Nanobody substitutions against a Flavobacterium RelE/ParE family toxin

This site asked a binder to cover greasy and charged surface at once. On the target, a type II toxin-antitoxin system RelE/ParE family toxin from Flavobacterium, it spanned a helix mixing aromatic and acidic side chains, a few strands and a largely hydrophobic loop near the C-terminus. All structures and binding outcomes here came from a structure prediction model, and none was measured in an assay.

Target sequence: MDKYAIEMLFWAEQDLNEIALYYKSLSNELGDKFYYQVRKVIESLKVNPFYQTDFGNIRKIPVQKFPYKVFFKVDEENKIVYIEAIISDHILPFSTKIK

Starting nanobody (VHH): QVQLQESGGGLVQAGGSLRLSCAASGTISEISPIGWYRQAPGKQREWVAGISGGGNTEYADFVKGRFTISRDNAKNTVFLQMNSLKPEDTAVYYCNRLGPVGNEAYGPWGKGTQVTVSS

The two are predicted to dock like this:
């Protein structure tokens, strides 16, 4: 069933953690939902990672119900998906962030 | 990952214009959200404008209508076009990758580019 291994690169892991912490600051349920949706994306990439390319060989897939997309590259020769970043669709003034 | 270098600063008379450049390199530089920040002597660094990988923009209130942020992915460069410059715009200007939440920068900071607006 799975055709690809997943490698979460360091900065993608940092993106995930920062976003999850933000949503947890709003509620634990929302933080958990974000992690769940990201995991669903990662599991789908193990089976079929050939989503629309953005720039060069970078591909993207939305995180359902959240304004984020997962950006990744596919190494077809070695059957590895490298998760490179988790980035918002928009620049938002997050005035709710406590400084 | 993303490496950034500022350029384009200089001395200009009030009412004048400058265009700053933020040259990016690294694995995901084309999709990385980039922000411009500035720091005047004795003041805290403040966010000026941001642009997403897809071209969505946001501006601090004190620069709306005067500054425009844009990107040219073929050149892997983000620009800040500064028009109607005022002496209070005098500062060192920095670019940085925006973190995934809010307008906070990921750091570390570069040397920046000096903008000096004379009256």
């Amino acid at each position: 069933m799975d055709k690809y291994a997943i490698e979460m690169l360091f900065w993608a892991e940092q993106d995930l953690n920062e976003i999850a912490l933000y949503y947890k600051s709003l509620s634990n349920e929302l933080g958990d939902k974000f992690y769940y949706q990201v995991r669903k994306v990662i599991e789908s990439l193990k089976v079929n990672p050939f989503y629309q390319t953005d720039f060069g060989n970078i591909r993207k897939i939305p995180v359902q119900k959240f304004p984020y997309k997962v950006f990744f590259k596919v190494d077809e020769e070695n059957k590895i998906v490298y998760i490179e970043a988790i980035i918002s669709d928009h620049i938002l003034p997050f005035s709710t962030k406590i400084k | 990952q993303v490496q950034l270098q500022e350029s384009g600063g200089g001395l200009v008379q009030a009412g004048g214009s400058l265009r700053l450049s933020c040259a990016a390199s690294g694995t995901i530089s084309e999709i990385s959200p980039i922000g411009w920040y500035r720091q005047a002597p004795g003041k805290q660094r403040e966010w000026v404008a941001g642009i997403s990988g897809g071209g969505n923009t946001e501006y601090a209130d004190f620069v709306k209508g005067r500054f425009t942020i844009s990107r040219d992915n073929a050149k892997n460069t983000v620009f800040l076009q500064m028009n109607s410059l005022k002496p209070e715009d005098t500062a060192v200007y920095y670019c940085n990758r925006l973190g995934p939440v809010g307008n906070e920068a990921y750091g570390p900071w570069g040397k920046g580019t000096q903008v000096t607006v004379s009256s």

Residues are numbered sequentially along each chain, not by an antibody scheme. In the starting model, the binder's CDR3 lay along the target helix from W11 to Y22, its CDR1 met target F55, F71, E84 and I87, and its CDR2 met target D89 to I91. Each candidate was made from the best design so far and compared with it. All substitutions were in the binder.

The first candidate, N103→F with A105→P in CDR3, was predicted to improve binding. N103 had made no lasting contact, whereas the phenylalanine rested against target I91, plausibly burying some of the hydrophobic loop. Position 105 stayed off the target, so any effect of proline was probably on loop shape. Binder S29 also gained a hydrogen bond to target E84, while binder P100 lost a backbone hydrogen bond to target Y68. Both substitutions were carried forward.

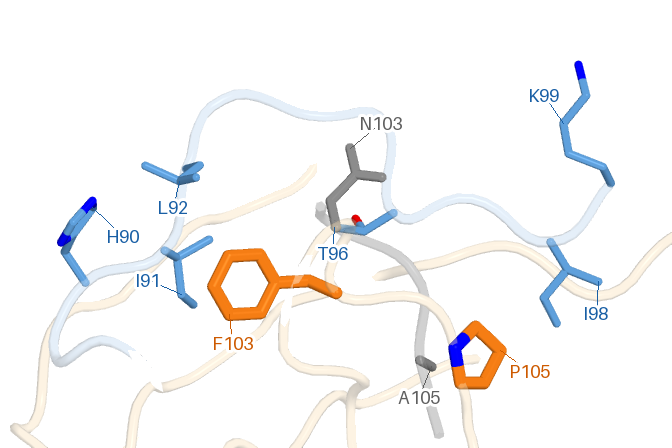
N103→F and A105→P near target H90, I91 and L92, with old side chains gray, new ones orange and target residues blue. The close-ups each come from a single predicted structure, whose polar contacts are dashed; the discussion ignores those that don't recur across predictions.

The next candidate combined V101→F, F103→D and Y106→P in CDR3 and was predicted to bind far worse. V101 had sat against target E18, I19 and Y22, F103 against I91, and Y106 against W11, Q14 and E18, with a hydrogen bond to the Q14 backbone. The model could no longer place the binder reliably, and with all these positions disturbed together, no single cause stood out.

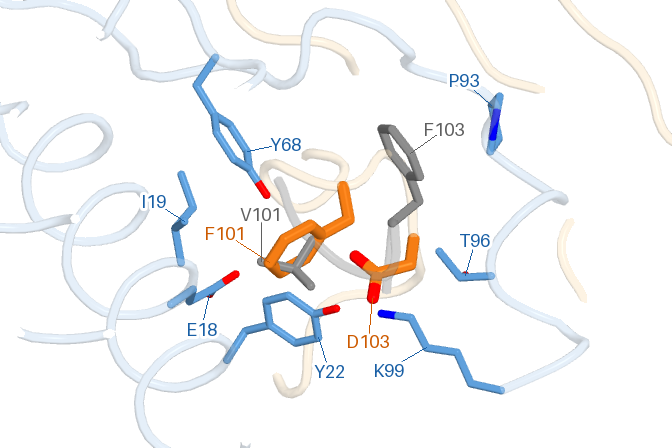
V101→F and F103→D with target E18, I19, Y22 and P93.

R97→W with Y106→L, both in CDR3, underperformed badly in silico. R97 had lain against target W11 and formed a salt bridge with D15. Tryptophan has no charge to pair with aspartate, and leucine lacks the hydroxyl of Y106. Those losses were a likely explanation, although the predicted complex was too uncertain to show new contacts.

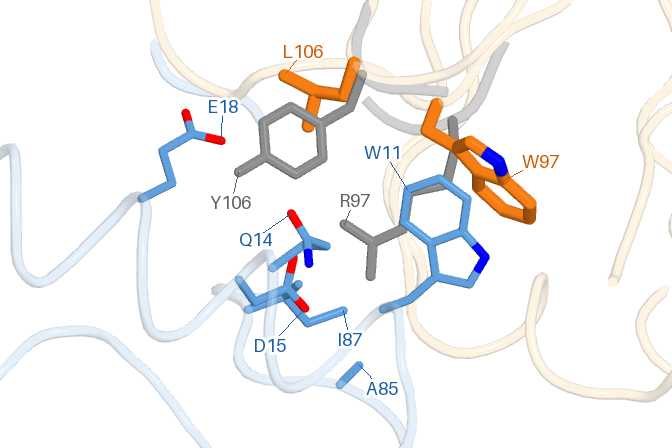
Y106→L and R97→W, overlaid on the parent's pose, with target W11, Q14, D15 and E18.

T27→S in CDR1 with P105→E in CDR3 was predicted to impair binding. T27 had only grazed target W11, and neither new residue held a contact. Binder L4 and S32 even gained contact with W11, so the contacts did not explain the result.

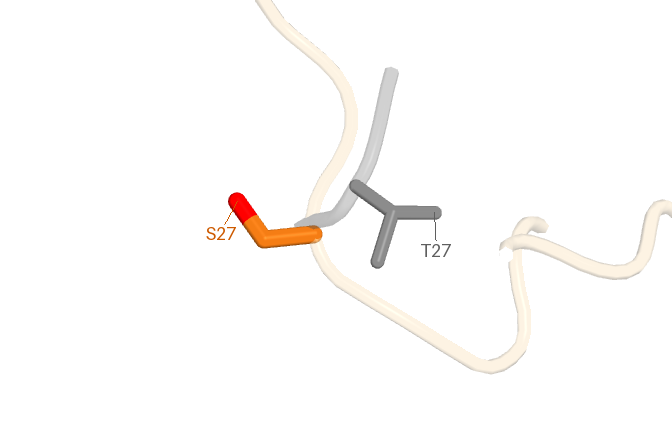
T27→S, with no target residue close enough to be drawn.

G102→E with E104→K in CDR3 outperformed the best design so far in silico. G102 had brushed target E18, and E104 had put a negative charge close to that same glutamate. Neither new side chain settled on the target, so relief of repulsion at 104 was a plausible reason, though it was not tested alone. Binder Y106 regained a hydrogen bond to target D15 that the starting design had made, and binder V2 and E58 reached target F10 and L92, respectively. This became the best design so far.

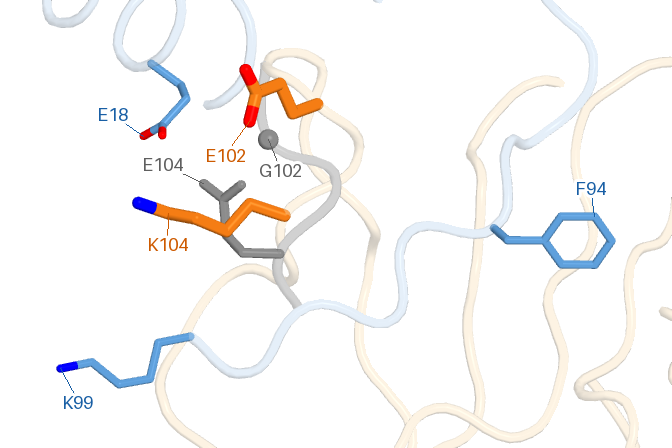
G102→E and E104→K with target E18, F94 and K99.

A candidate carrying S32→L in CDR1, E58→Y in CDR2 and Y106→F in CDR3 was predicted to bind worse. L32 made firmer contact with target W11 than serine had, and Y58 traded contact with L92 for contact and a backbone hydrogen bond with I91. F106 still covered the helix but, lacking the hydroxyl, made no hydrogen bonds to Q14 or D15. The binder shifted and its S29 left target E84. The lost polar contacts may have outweighed the gains.

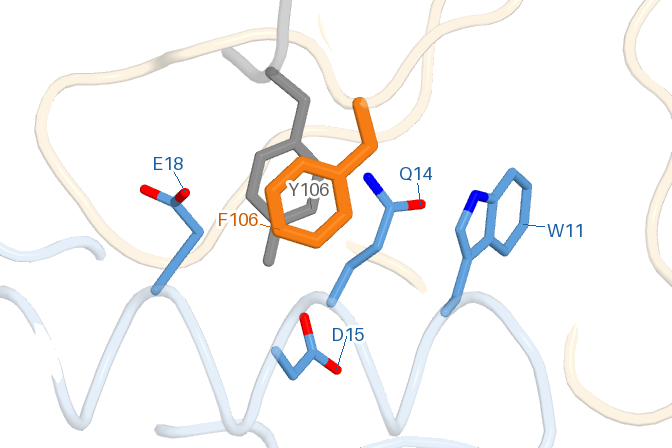
Y106→F with target W11, Q14, D15 and E18.

I51→T in CDR2 with R97→A in CDR3 was predicted to impair binding severely, and no dependable binding arrangement emerged. I51 had been only marginally in touch with target L92. Alanine at 97 could neither cover W11 nor pair with D15, making it the likelier cause, although a polar residue at 51 might also have unsettled the nanobody's own core.

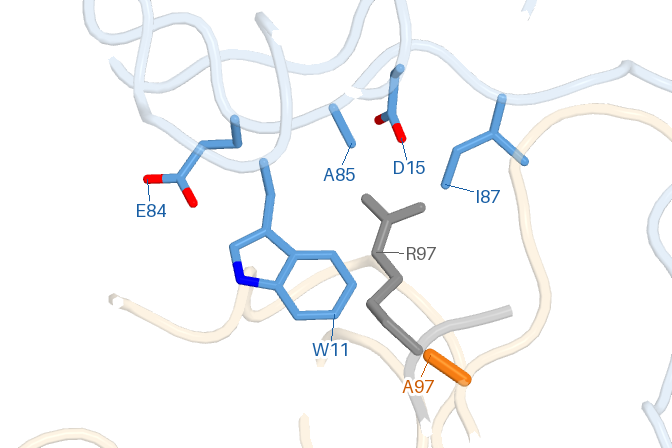
R97→A with target W11, D15, E84 and I87.

I31→T in CDR1, together with R97→K and E102→K in CDR3, underperformed in silico. I31 had nestled against target F55 and F71, and in a shifted pose the threonine turned instead to I58 and hydrogen-bonded to E84. K102 found target F94. K97 kept the contact with W11 but not the salt bridge to D15, which suggested that positive charge alone could not replace arginine's reach and flat, hydrogen-bonding tip.

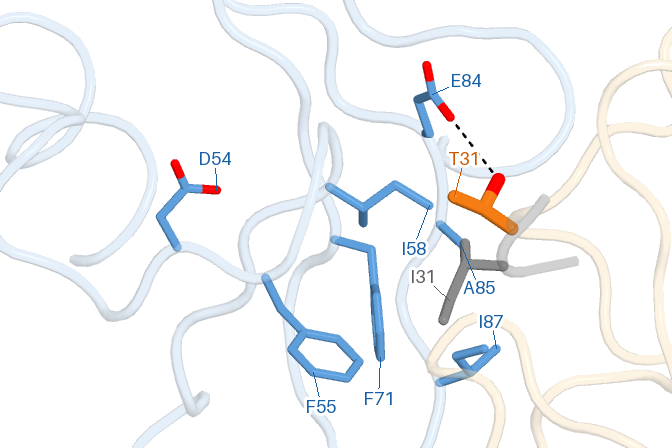
I31→T with target F55, I58, F71 and E84.

With G54→I in CDR2 and K104→T in CDR3, the nanobody was predicted to bind worse. Glycine had skimmed target F55, while isoleucine touched both F55 and D89. T104 reached target K99, where lysine had had no regular partner. However, binder Q1 and V2 lost their hold on target F10, and V2 also left W11. The new local contacts apparently did not make up for that.

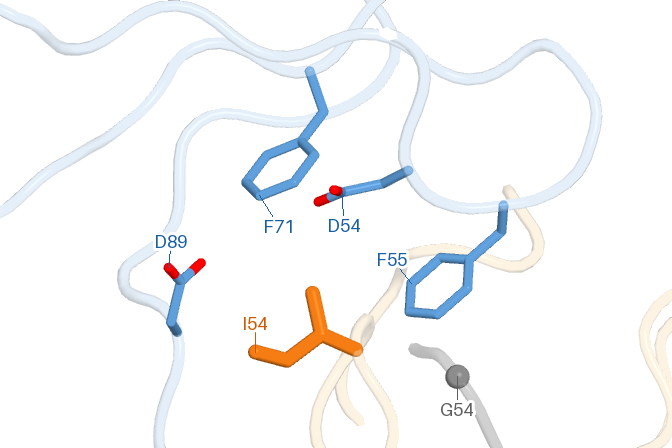
G54→I with target D54, F55, F71 and D89.

F103→D with K104→P in CDR3 underperformed by a wide margin in silico, leaving the binder's position unresolved. In the best design so far, F103 lay against target L92 and P93, a nonpolar surface poorly suited to a carboxylate. K104 had no contact to lose, but proline may have distorted the loop.

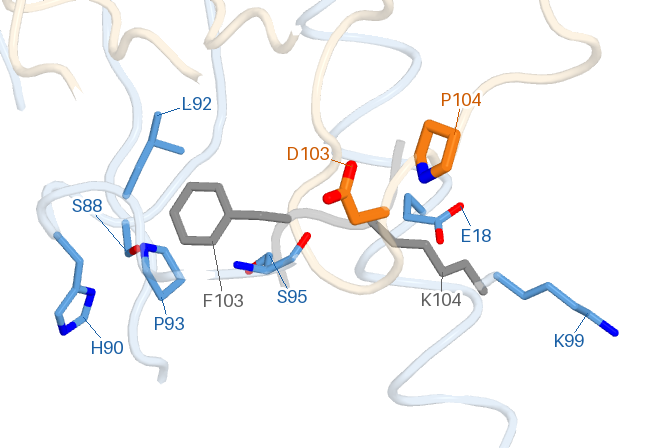
F103→D and K104→P, overlaid on the parent's pose, with target H90, L92, P93 and K99.

Y59→F in CDR2, with L98→M and F103→Y in CDR3, was predicted to bind far worse. Position 59 stayed out of contact, and M98 met target I91 where leucine had grazed L92. Y103 moved from L92 and P93 to I91 and L92, hydrogen-bonding to the backbone of H90 and L92. Binder Q1 and V2 left target F10, and binder S29 lost its packing against E84. The contacts did not readily account for so large a drop.

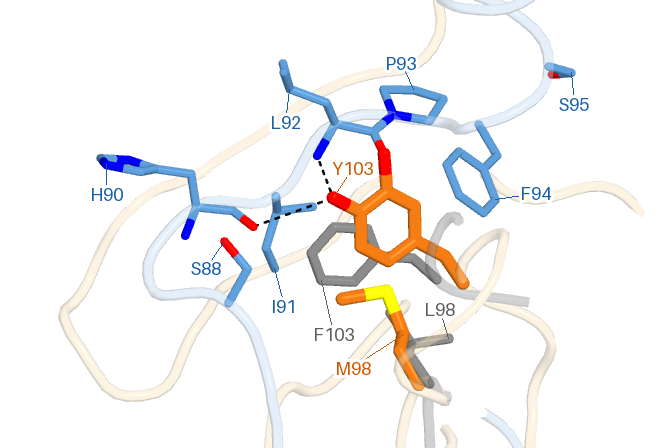
F103→Y and L98→M with target H90, I91, L92 and P93.

Combining T27→D in CDR1 with R97→Y and K104→G in CDR3 was predicted to impair binding greatly. The model found no convincing way to dock this candidate. Neither T27 nor K104 had held the target, so suspicion fell on position 97, where tyrosine could not supply the salt bridge to target D15.

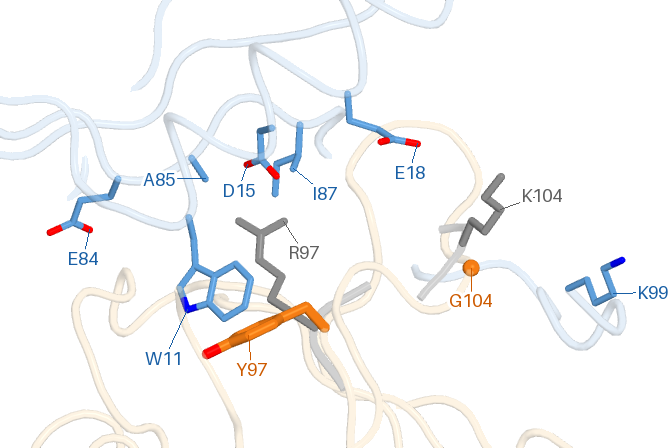
R97→Y and K104→G, overlaid on the parent's pose, with target W11, D15, E18 and K99.

S52→I in CDR2 with Y106→L in CDR3 underperformed in silico. Position 52 moved from target L92 to I91, and binder N56 and E58 lost contacts with that loop as the pose changed. L106 still touched target W11, Q14 and E18 but made none of tyrosine's hydrogen bonds. As with phenylalanine, covering the helix without bonding to it seemed insufficient.

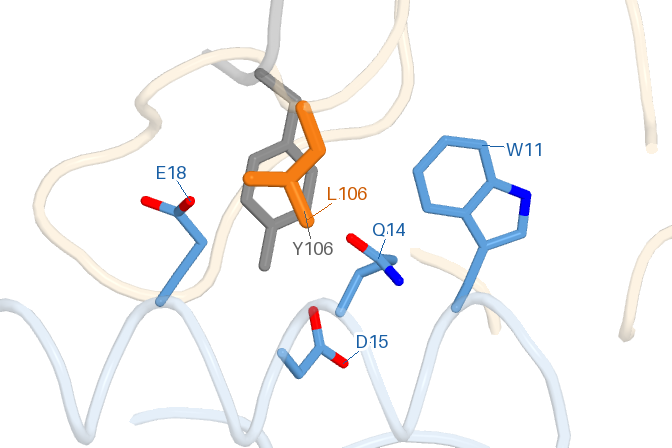
Y106→L with target W11, Q14, D15 and E18.

The CDR3 pair F103→D and Y106→P was predicted to bind much worse. D103 gave up target L92 and P93 for a glancing touch on T96, and P106 retained none of tyrosine's contacts with the helix. The binder moved, losing contacts with target F10 as well. This pair had appeared earlier alongside V101→F, and here it brought a large predicted loss without that substitution.

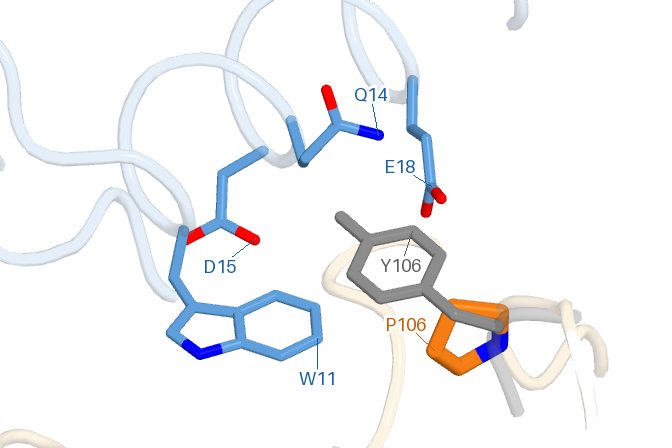
Y106→P with target W11, Q14, D15 and E18.

G53→S in CDR2, with P100→G and F103→Y in CDR3, strongly underperformed in silico. The proline ring had fitted among target D15, E18, I19, Y68 and I87, whereas glycine offered only a backbone hydrogen bond to Y68 and probably loosened the loop. S53 lightly touched target F71 and I87 to D89 instead of F55. Y103 exchanged P93 for F94 and bonded to the S88 backbone. Both candidates with Y103 thus gained hydrogen bonds there, lost P93 and fell far behind.

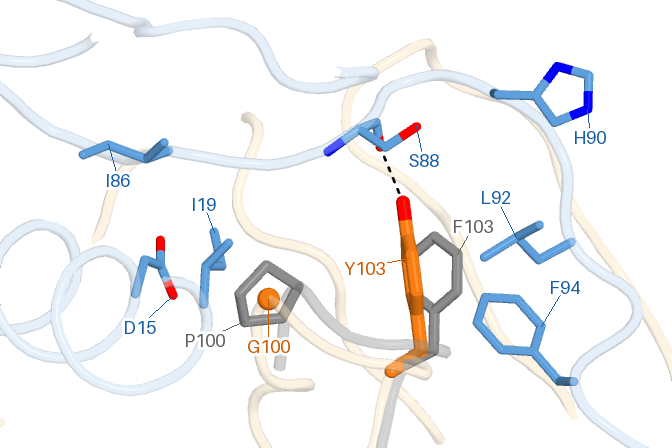
P100→G and F103→Y with target D15, I19, S88, L92 and F94.

I28→L in CDR1, E58→R in CDR2 and V101→I in CDR3 together were predicted to improve binding. E58 had simply touched target L92, but R58 lay along L92 and P93 and hydrogen-bonded to the backbone of both, as suits a long donor side chain facing exposed carbonyls. Binder N56 also bonded to the L92 backbone. I101 stayed on target I19 and Y22 while leaving E18, and L28 grazed W11, where isoleucine had made no contact. Arginine offered the clearest explanation, though it was not isolated. All three substitutions were kept.

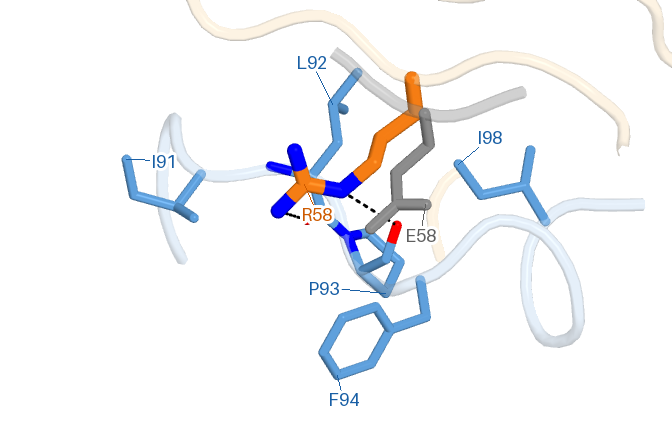
E58→R with target I91, L92, P93 and F94.

S32→K in CDR1 with R97→I in CDR3 was predicted to bind far worse. I97 kept contact with target W11 but lost the salt bridge to D15. K32, replacing a serine at the fringe of W11 and E84, touched W11 and formed its own salt bridge to D15. Yet the binder shifted, losing its contacts with target F10 and the hydrogen bond from its S29 to E84. A charge supplied from another loop apparently could not stand in for R97.

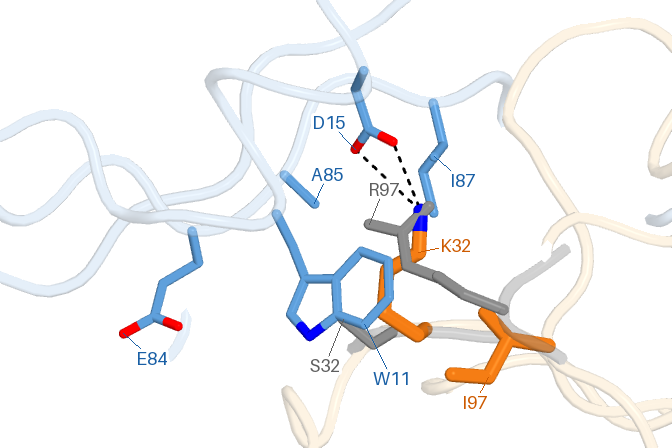
R97→I and S32→K with target W11, D15, E84 and I87.

The best design overall carried I28→L, E58→R, V101→I, G102→E, N103→F, E104→K and A105→P. It was predicted to bind far better than the starting nanobody, and its interface was modelled with confidence.

Final sequence: QVQLQESGGGLVQAGGSLRLSCAASGTLSEISPIGWYRQAPGKQREWVAGISGGGNTRYADFVKGRFTISRDNAKNTVFLQMNSLKPEDTAVYYCNRLGPIEFKPYGPWGKGTQVTVSS

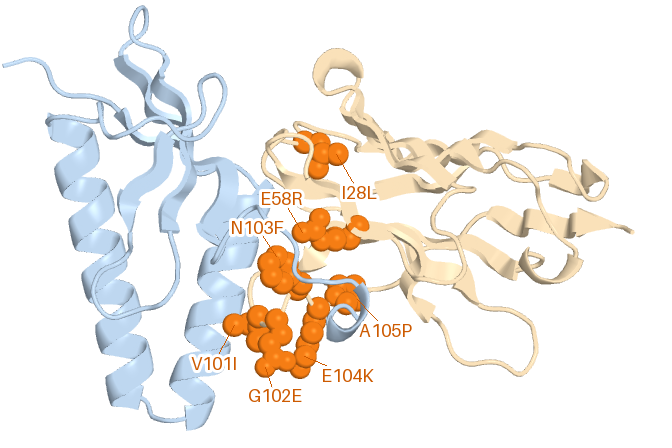
The final complex, with the target pale blue, the binder pale orange and side chains that differ from the start as orange spheres.

On the target's helix, the predictions favored side chains that combined packing with polar bonds: binder R97 against W11 and D15, and binder Y106 against W11, Q14 and E18, hydrogen-bonded to Q14 and D15. Every candidate that replaced either did worse, though always with other substitutions present. Compact nonpolar residues completed this side, with binder P100 by target I19 and I87 and binder I101 on I19 and Y22.

At the target's L92 and P93, the predictions favored a plain aromatic ring at binder 103 and a long hydrogen-bond donor, arginine, at 58, with binder S52 and N56 bonding to the nearby backbone. Around the edges, they favored binder I31 on target F55 and F71, binder S29 bonded to target E84, and the binder's N-terminus on target F10. They disfavored designs with aspartate or tyrosine at 103, glycine at 100 or an acid at 104 close to target E18, and new contacts gained at the cost of the established ones.